# A nanobody against a Kitasatospora carrier domain

A phenylalanine on one of the target's helices lay at the heart of this site, surrounded by side chains from the nanobody's loops and framework. The target was a carrier domain-containing protein from Kitasatospora. All structures and binding effects described here were computed, and none was measured.

Target sequence: MNDPETRESVRAAWTAVLKAEPTSEEDNFFTAGGDSLGVVDLMERVEAALGIEFPLEAVFLDGRFGTVVAECSTRRAAASAGRS

Starting nanobody: QVQLQESGGGLVQAGGSLRLSCAASGRTFNILAMGWFRQAPGKEREFVAAILWIGGRTKYVDSVKGRFTISRDNSKNTVYLEMNSLKPEDTAVYYCGALVLEEGYSGSGEPFTYWGQGTQVTVSS

Here is the predicted structure of the unmutated complex.
């Protein structure tokens, strides 16, 4: 739920791709100027930073910054639990 | 504005194979990604696989990795799902989806997801 590390990694990747920081949880990647190449770039950056598979379904179904953060947090938590 | 037509579903024995197809028509020039979702009775729709239109990157749900392959025909707006080593738990209605970026007057695109009507896949033991 509260995962500031994941949130910061996603924020950094988002900002690098869009050249603008998210202004709220409601920011949509595509409305903020993202495109297909931007999604590829975002995915690569987030995967490198977090060591997870990017939740492409979050973009497919929603595209909001908060949704991407939440789904990334879920996958990161699942990866950690599987190691223990 | 975008119509999706699935085909290739049916009844197959466990261990068998099926190939689903989904053709997009209409205003298709800004498709960003296409993919497959599935829904078994009484369950929520589950992501299965997707392919990005540019670059061709693919993603799969863990339960189908190594068994299902998503691909596209570069000359058509068509996506395929090759399903091998099918299991009874793969039984579901499979829906094709297309994420499209539609142009708005605001100077930015508006994302929208179109869905097909679904094709039934039944895997018997």
């Amino acid at each position: 739920m509260n995962d500031p590390e994941t949130r910061e990694s996603v924020r950094a990747a988002w900002t690098a791709v869009l050249k603008a920081e998210p202004t709220s949880e409601e920011d949509n990647f595509f409305t903020a100027g993202g495109d297909s190449l931007g999604v590829v770039d975002l995915m690569e950056r987030v995967e490198a930073a977090l060591g997870i598979e990017f939740p492409l379904e979050a973009v497919f179904l929603d595209g909001r910054f908060g949704t991407v953060v939440a789904e990334c947090s879920t996958r990161r938590a699942a990866a950690s639990a599987g190691r223990s | 504005q975008v119509q999706l037509q699935e085909s290739g579903g049916g009844l197959v024995q466990a261990g068998g194979s099926l190939r689903l197809s989904c053709a997009a028509s209409g205003r298709t020039f800004n498709i960003l990604a296409m993919g497959w979702f599935r829904q078994a009775p009484g369950k929520e729709r589950e992501f299965v696989a997707a392919i990005l239109w540019i670059g061709g990157r693919t993603k799969y749900v863990d339960s189908v990795k190594g068994r299902f392959t998503i691909s596209r025909d570069n000359s058509k707006n068509t996506v395929y799902l090759e399903m091998n080593s099918l299991k009874p738990e793969d039984t579901a209605v499979y829906y094709c989806g297309a994420l499209v970026l539609e142009e708005g007057y605001s100077g930015s695109g508006e994302p929208f997801t179109y869905w097909g009507q679904g094709t039934q896949v039944t895997v018997s033991s």

Numbering runs sequentially along each chain, without an antibody scheme. That phenylalanine, target Phe60, began in contact with binder Ala33, Phe37, Ala50, Leu99 and Thr113. Each variant was compared with the parent sequence, meaning the best design up to that point.

## The surface around target Phe60

G35N/G97D came out far behind in the prediction. Both binder glycines, in CDR1 and CDR3, had only grazed target Phe60, and the variant could not be placed reliably on the target. Polar side chains may have crowded the ring or been buried without hydrogen-bond partners.

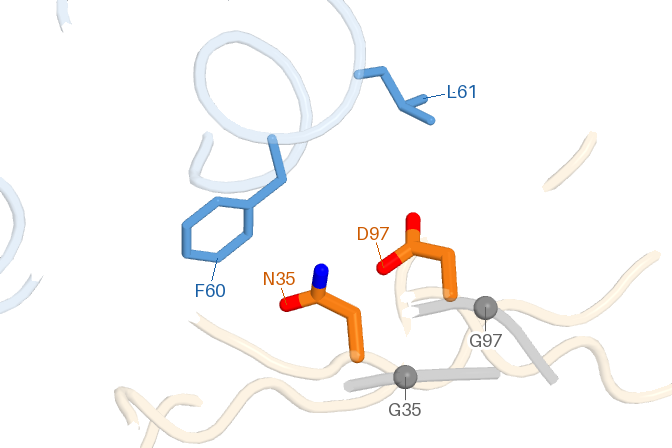
G35N/G97D beside target Phe60 and Leu61, with old side chains in gray, new ones in orange and target residues in blue. The close-ups each come from a single predicted structure, whose polar contacts are dashed; a bond that most other predictions lack is treated as absent in the text.

Predicted affinity fell with L99T/T113V, both in CDR3. Binder Leu99 had packed against target Phe30, Val59 and Phe60, while Thr113 had hydrogen-bonded to the Phe60 backbone. No dependable pose emerged, but threonine would offer that hydrophobic patch less surface, and valine cannot make the side-chain hydrogen bond.

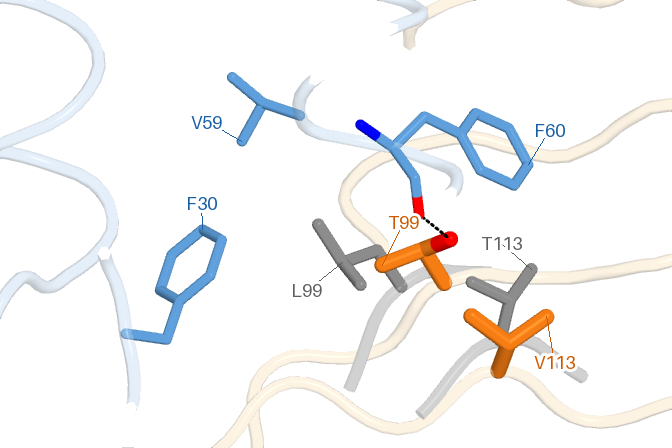
L99T/T113V with target Phe30, Val59 and Phe60.

With L99A/P111S, predicted affinity fell steeply. Binder Pro111 had rested on target Asn28 and Phe30, so both changes took nonpolar surface away from the same aromatic ring. That was a plausible cost, although the variant's placement was too uncertain to confirm it.

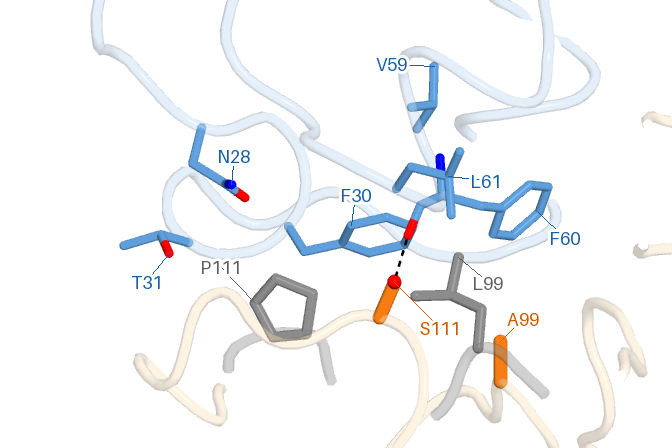
L99A/P111S with target Asn28, Phe30, Val59 and Phe60.

## The loops facing target Ser36 and Phe60

A33G/I54R came out behind the parent sequence in the prediction. Binder Ala33 in CDR1 had touched target Phe60, and Ile54 in CDR2 had covered target Ser36 and Leu37. The new contacts could not be read with confidence. Glycine removed a methyl group from beside the ring and may also have loosened CDR1.

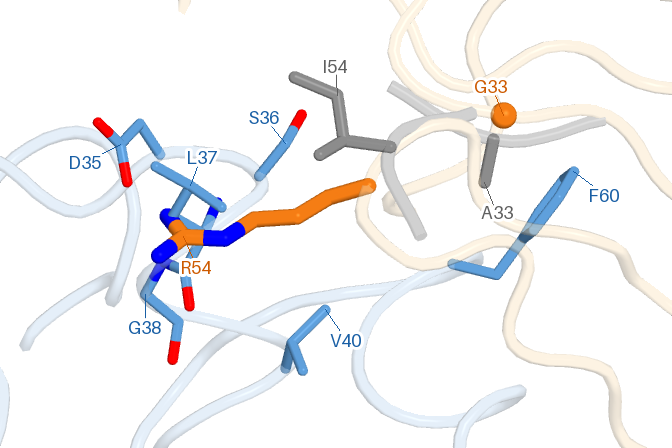
A33G/I54R laid onto the earlier pose, near target Ser36, Leu37 and Phe60.

L32R/I54V lowered predicted affinity sharply. Binder Leu32 in CDR1 had lain against target Phe30 and Ser36, and the variant found no convincing pose. A long, positive side chain may have fitted that spot poorly, while valine would have less reach toward target Leu37.

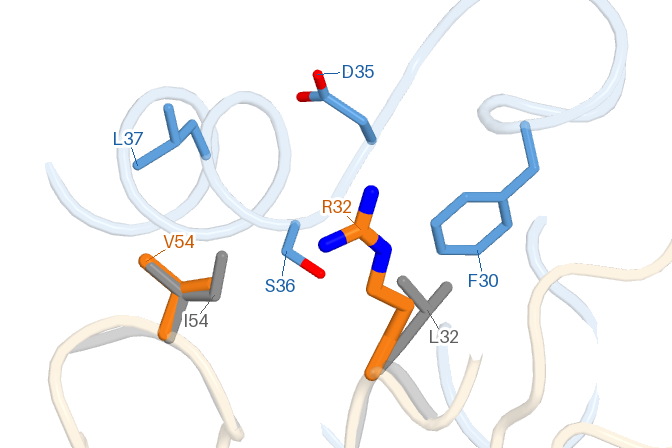
L32R/I54V laid onto the earlier pose, near target Phe30, Ser36 and Leu37.

L32G/T113M also fell behind in the prediction. Glycine left binder position 32 with no side chain for target Phe30 or Ser36, and methionine lacked the hydroxyl that had bonded to the target's Phe60 backbone. With the pose unresolved, neither loss could be singled out.

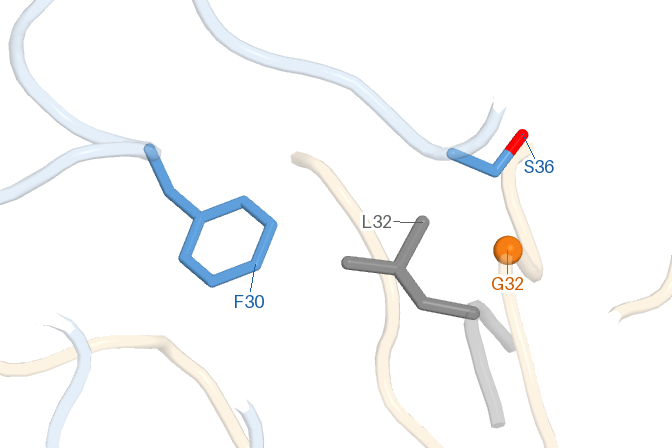
L32G with target Phe30 and Ser36.

Predicted affinity rose with I54R/T113I, which became the parent sequence. Binder Arg54 packed on target Ser36 and Leu37 as isoleucine had. Ile113 gave up the backbone hydrogen bond but lay against target Leu61 as well as Phe60, while binder Leu99 lost touch with target Val59.

That hydrogen bond was evidently dispensable, and isoleucine's shape may have suited the patch better than valine's or methionine's, though each came with a different partner change. The result also cast suspicion on A33G in the earlier pairing with I54R.

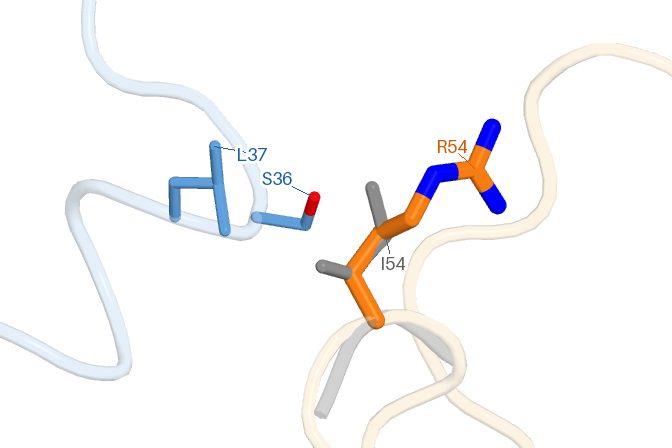
I54R with target Ser36 and Leu37.

## The hydrophobic patch and its rim

L99F/S108E came out behind in the prediction. Binder Phe99 kept target Phe60 but lost Phe30, and Glu108 in CDR3 only brushed target Phe30 and Thr31. Binder Leu32 gained contact with target Phe60, but framework Phe37 and Trp115 lost their packing on target Phe60 and Leu61, respectively. The larger ring may have shifted how the whole nanobody sat.

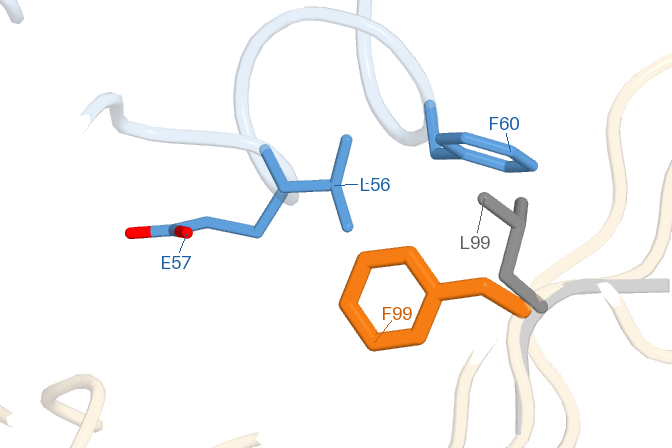
L99F with the old binder laid onto the new pose, near target Leu56, Glu57 and Phe60.

A large fall in predicted affinity followed M34L/L52R. Binder Met34 in CDR1 had hardly met target Phe60, whereas Leu52 in CDR2 had nestled against target Val39, Val40 and Leu56. No trustworthy pose was obtained, and a charge among those hydrocarbon side chains seemed the likelier problem.

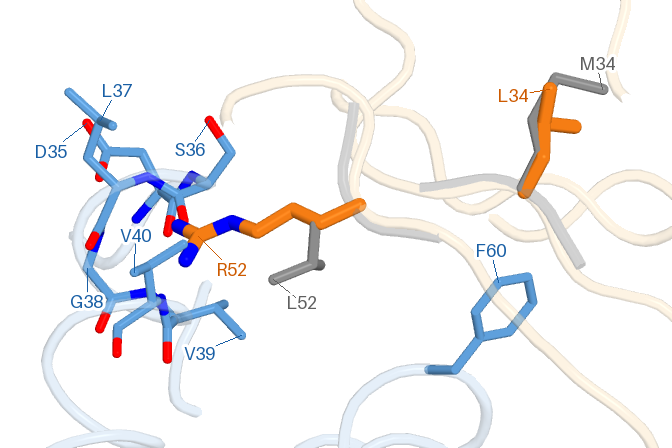
M34L/L52R laid onto the earlier pose, near target Val39, Val40 and Phe60.

L32Y/L99F finished well behind in the prediction. Both binder leucines had packed on target Phe30, with Leu99 also reaching Phe60. The docking became uncertain, perhaps because two rigid rings could not fit where the smaller leucines had.

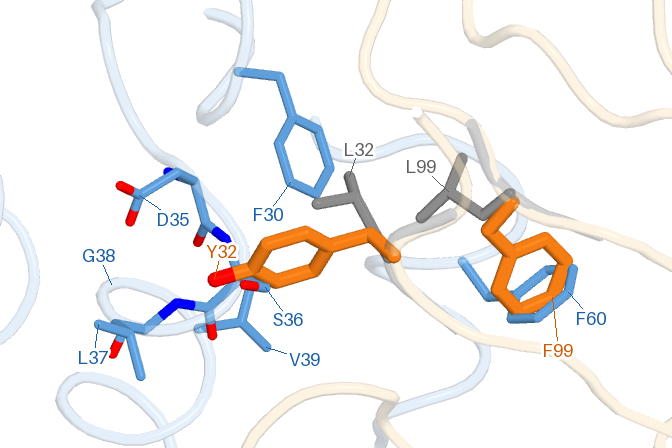
L32Y/L99F laid onto the earlier pose, near target Phe30, Ser36 and Phe60.

L32E/G109P raised predicted affinity substantially and was carried forward. Binder Glu32 traded packing on target Phe30 for contact with Asp35 and Ser36, hydrogen-bonding to both the backbone and side chain of Ser36. Binder Arg54 also gained a hydrogen bond to Ser36 through its backbone.

Target Ser36 lies at the start of a helix, where free backbone NH groups welcome a carboxylate. That could explain why glutamate suited this position when arginine, glycine and tyrosine had not. Binder Pro109 only skimmed target Phe30 and Thr31, but it may have stiffened CDR3, so the credit could not be divided.

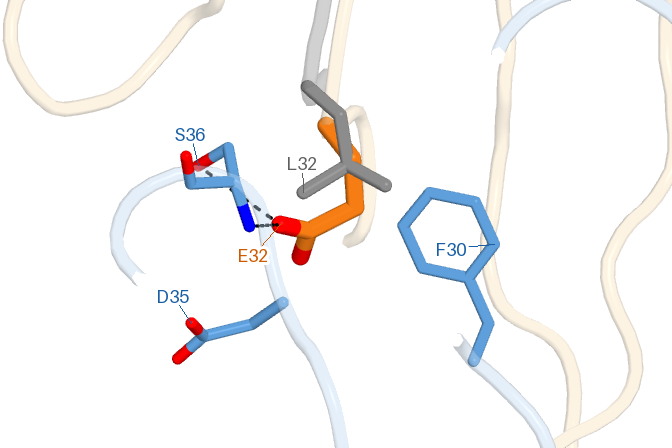
L32E with target Phe30, Asp35 and Ser36.

## CDR3 and the tip of CDR2

With L99I/P109H, predicted affinity fell. Binder Ile99 still packed on target Phe30 and Phe60, and His109 stayed as peripheral as the proline, but binder Pro111 lost target Asn28. A small rearrangement of CDR3, caused by either change, was a possible reason.

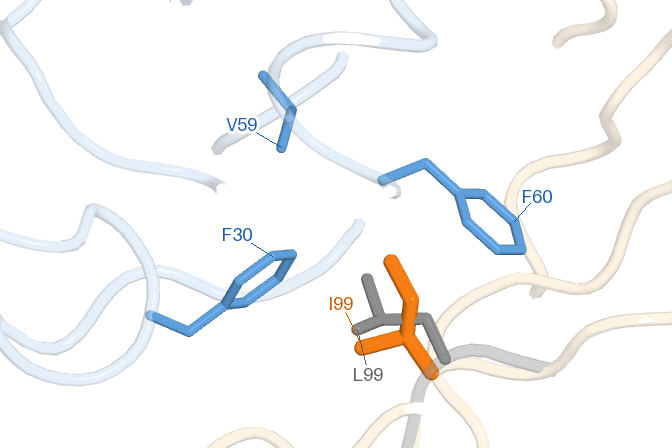
L99I with target Phe30, Val59 and Phe60.

L99Y/L101W trailed the parent sequence by a wide margin in the prediction. These two CDR3 leucines had shared target Phe30, and their replacements gave no settled pose. Tyrosine and tryptophan probably brought more bulk than the space around that ring could take.

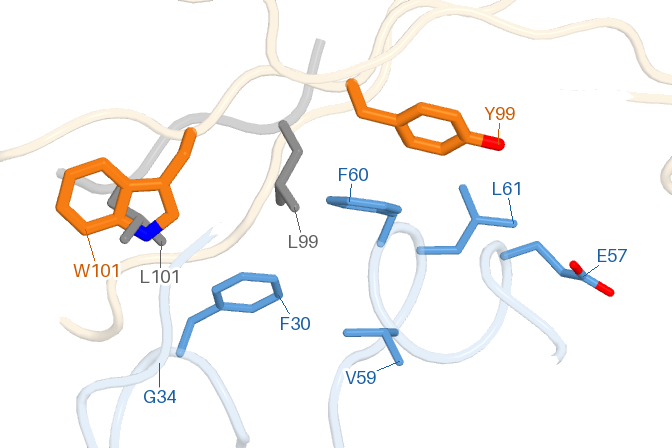
L99Y/L101W with target Phe30, Val59 and Phe60.

G55I/E110Y came out behind in the prediction. Binder Gly55 in CDR2 had just grazed target Leu37, whereas isoleucine packed on target Ser36, Leu37 and Val40. However, binder Leu52 lost Ser36 and Val40, and Glu32 lost its packing on target Asp35. Tyr110 in CDR3 remained at the fringe, by target Thr31. The added bulk in CDR2 seemed to displace existing contacts.

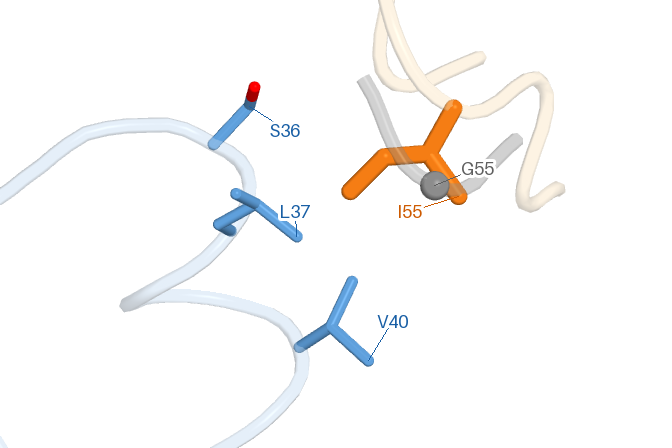
G55I with target Ser36, Leu37 and Val40.

Predicted affinity dropped heavily with R54S/P111H. In the parent's model, binder Arg54 had formed a salt bridge with target Asp35 and hydrogen bonds with Ser36, and serine kept only packing on Ser36 and Leu37. Binder His111 left target Asn28 and Phe30 to hydrogen-bond with the backbone of target Phe60 and Asp62. Those new bonds apparently did not repay the losses.

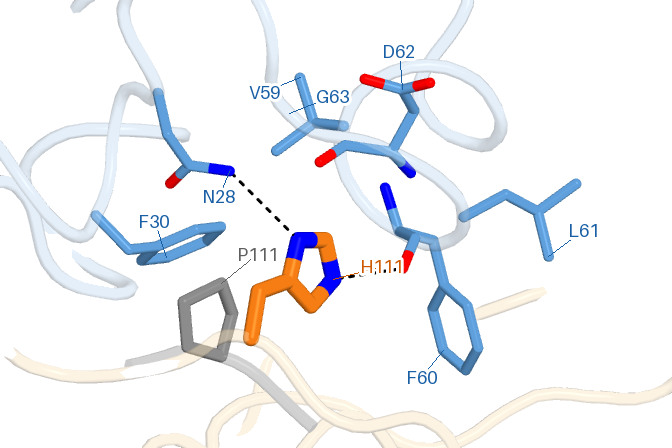
P111H with target Asn28, Phe30, Phe60 and Asp62.

L99I/E110Y landed far behind in the prediction. Binder Ile99 retained target Phe30 and Phe60, and Tyr110 again had little contact with target Thr31. Binder Glu32 picked up Phe30 while Leu52 let go of target Ser36. These modest shifts did not explain so large a fall.

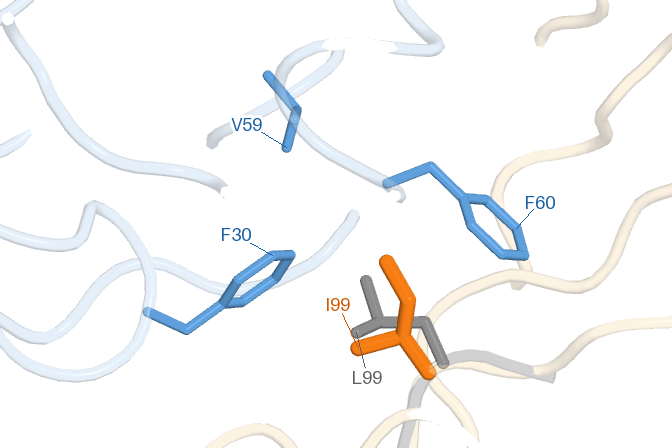
L99I with target Phe30, Val59 and Phe60.

## CDR1 and CDR2 along the target's helices

L52F/A98V brought a steep fall in predicted affinity. Binder Phe52 met the same target residues as leucine had, Ser36, Val39, Val40 and Leu56, and Val98 in CDR3 stayed marginal to target Phe60. The contacts offered no explanation, though either larger side chain might have introduced strain.

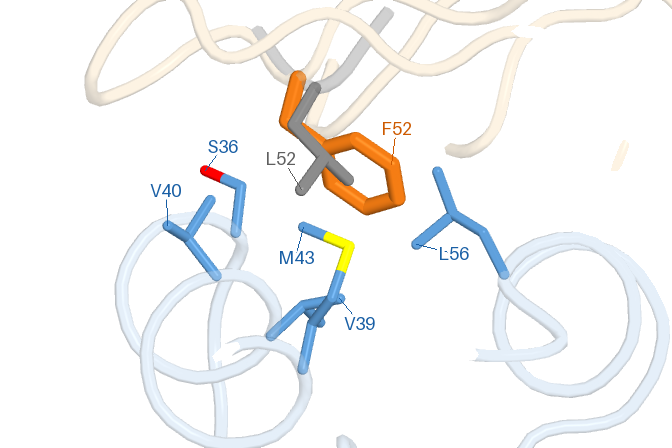
L52F with target Ser36, Val39, Val40 and Leu56.

E32Y/R57N came out far behind in the prediction. It removed the binder carboxylate that had bonded to target Ser36, along with the CDR2 arginine that had packed on target Val40 and Met43 and paired with Glu44. The variant had no credible pose, consistent with losing two polar anchors at once.

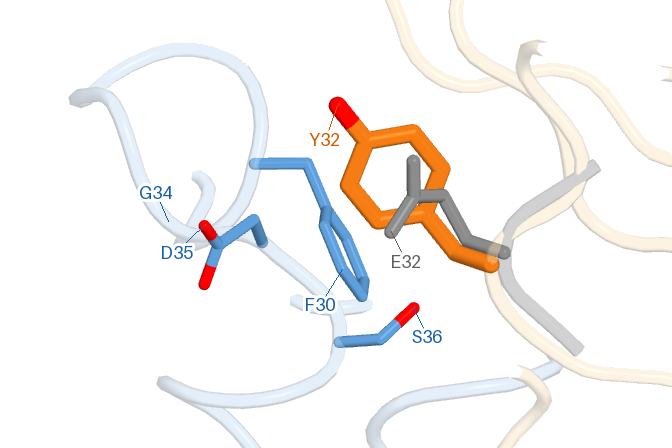
E32Y with target Phe30, Asp35 and Ser36.

A33L/S108E came out ahead in the prediction and was kept. Binder Leu33 held target Phe60, as alanine had, and extended to target Leu56. Glu108 made only glancing contact with target Thr31, where serine had made no steady contact. Fuller hydrophobic packing at position 33 was the likelier benefit and fitted the earlier setback with glycine, although neither change was tested alone.

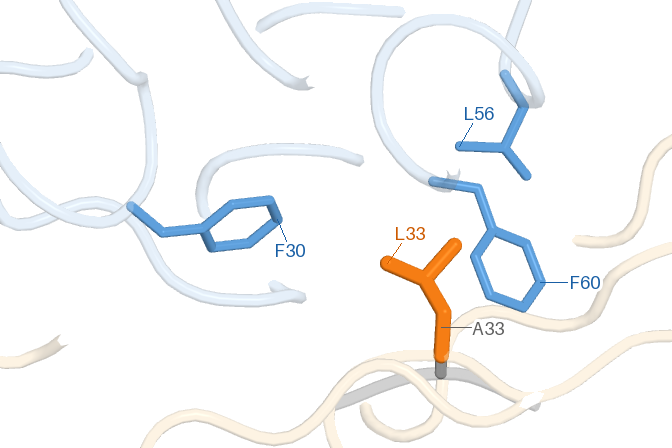
A33L with target Phe30, Leu56 and Phe60.

## What the target wants from a binder

The best design carried L32E/A33L/I54R/S108E/G109P/T113I. It came out far ahead of the starting nanobody in the prediction, with a confidently modelled interface.

Final nanobody: QVQLQESGGGLVQAGGSLRLSCAASGRTFNIELMGWFRQAPGKEREFVAAILWRGGRTKYVDSVKGRFTISRDNSKNTVYLEMNSLKPEDTAVYYCGALVLEEGYSGEPEPFIYWGQGTQVTVSS

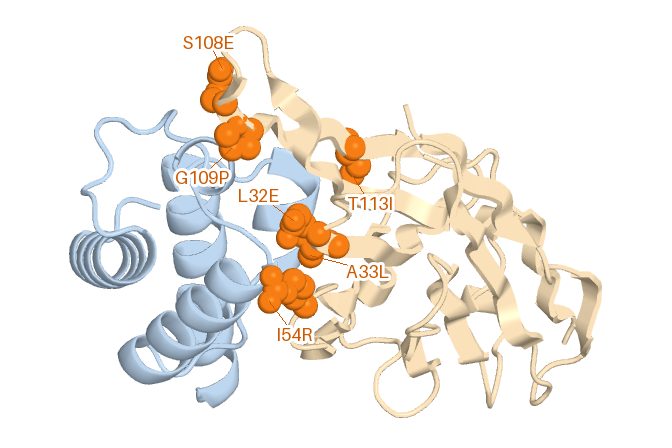
The whole final complex, with the target pale blue, the binder pale orange and side chains that differ from the start as orange spheres.

The predictions favored close hydrophobic cover of target Phe30, Leu56, Phe60 and Leu61. Binder Leu33, Leu99, Leu101, Pro111 and Ile113 supplied it, alongside the untested Phe37, Ala50 and Trp115, while binder Leu52 covered target Val39 and Val40. Every variant that replaced Leu99 or Leu52 fell behind, although each also carried a second change.

At the rim, the predictions favored polar partners: glutamate at binder position 32 for target Ser36, and arginine at 54, beside target Asp35 and Leu37. Binder Arg57, Lys59 and Lys65 met the acidic stretch of target Glu44, Glu47 and Glu53. Binder Pro109 and Glu108 arrived in favorable pairs but had no clear interface role.

The computed results argued against aromatic rings at binder positions 32, 52, 99 and 101, polar or charged groups facing the hydrophobic patch, and side chains in place of binder Gly35, Gly55 and Gly97. A good fit of shape and chemistry appeared to count for more than added bulk.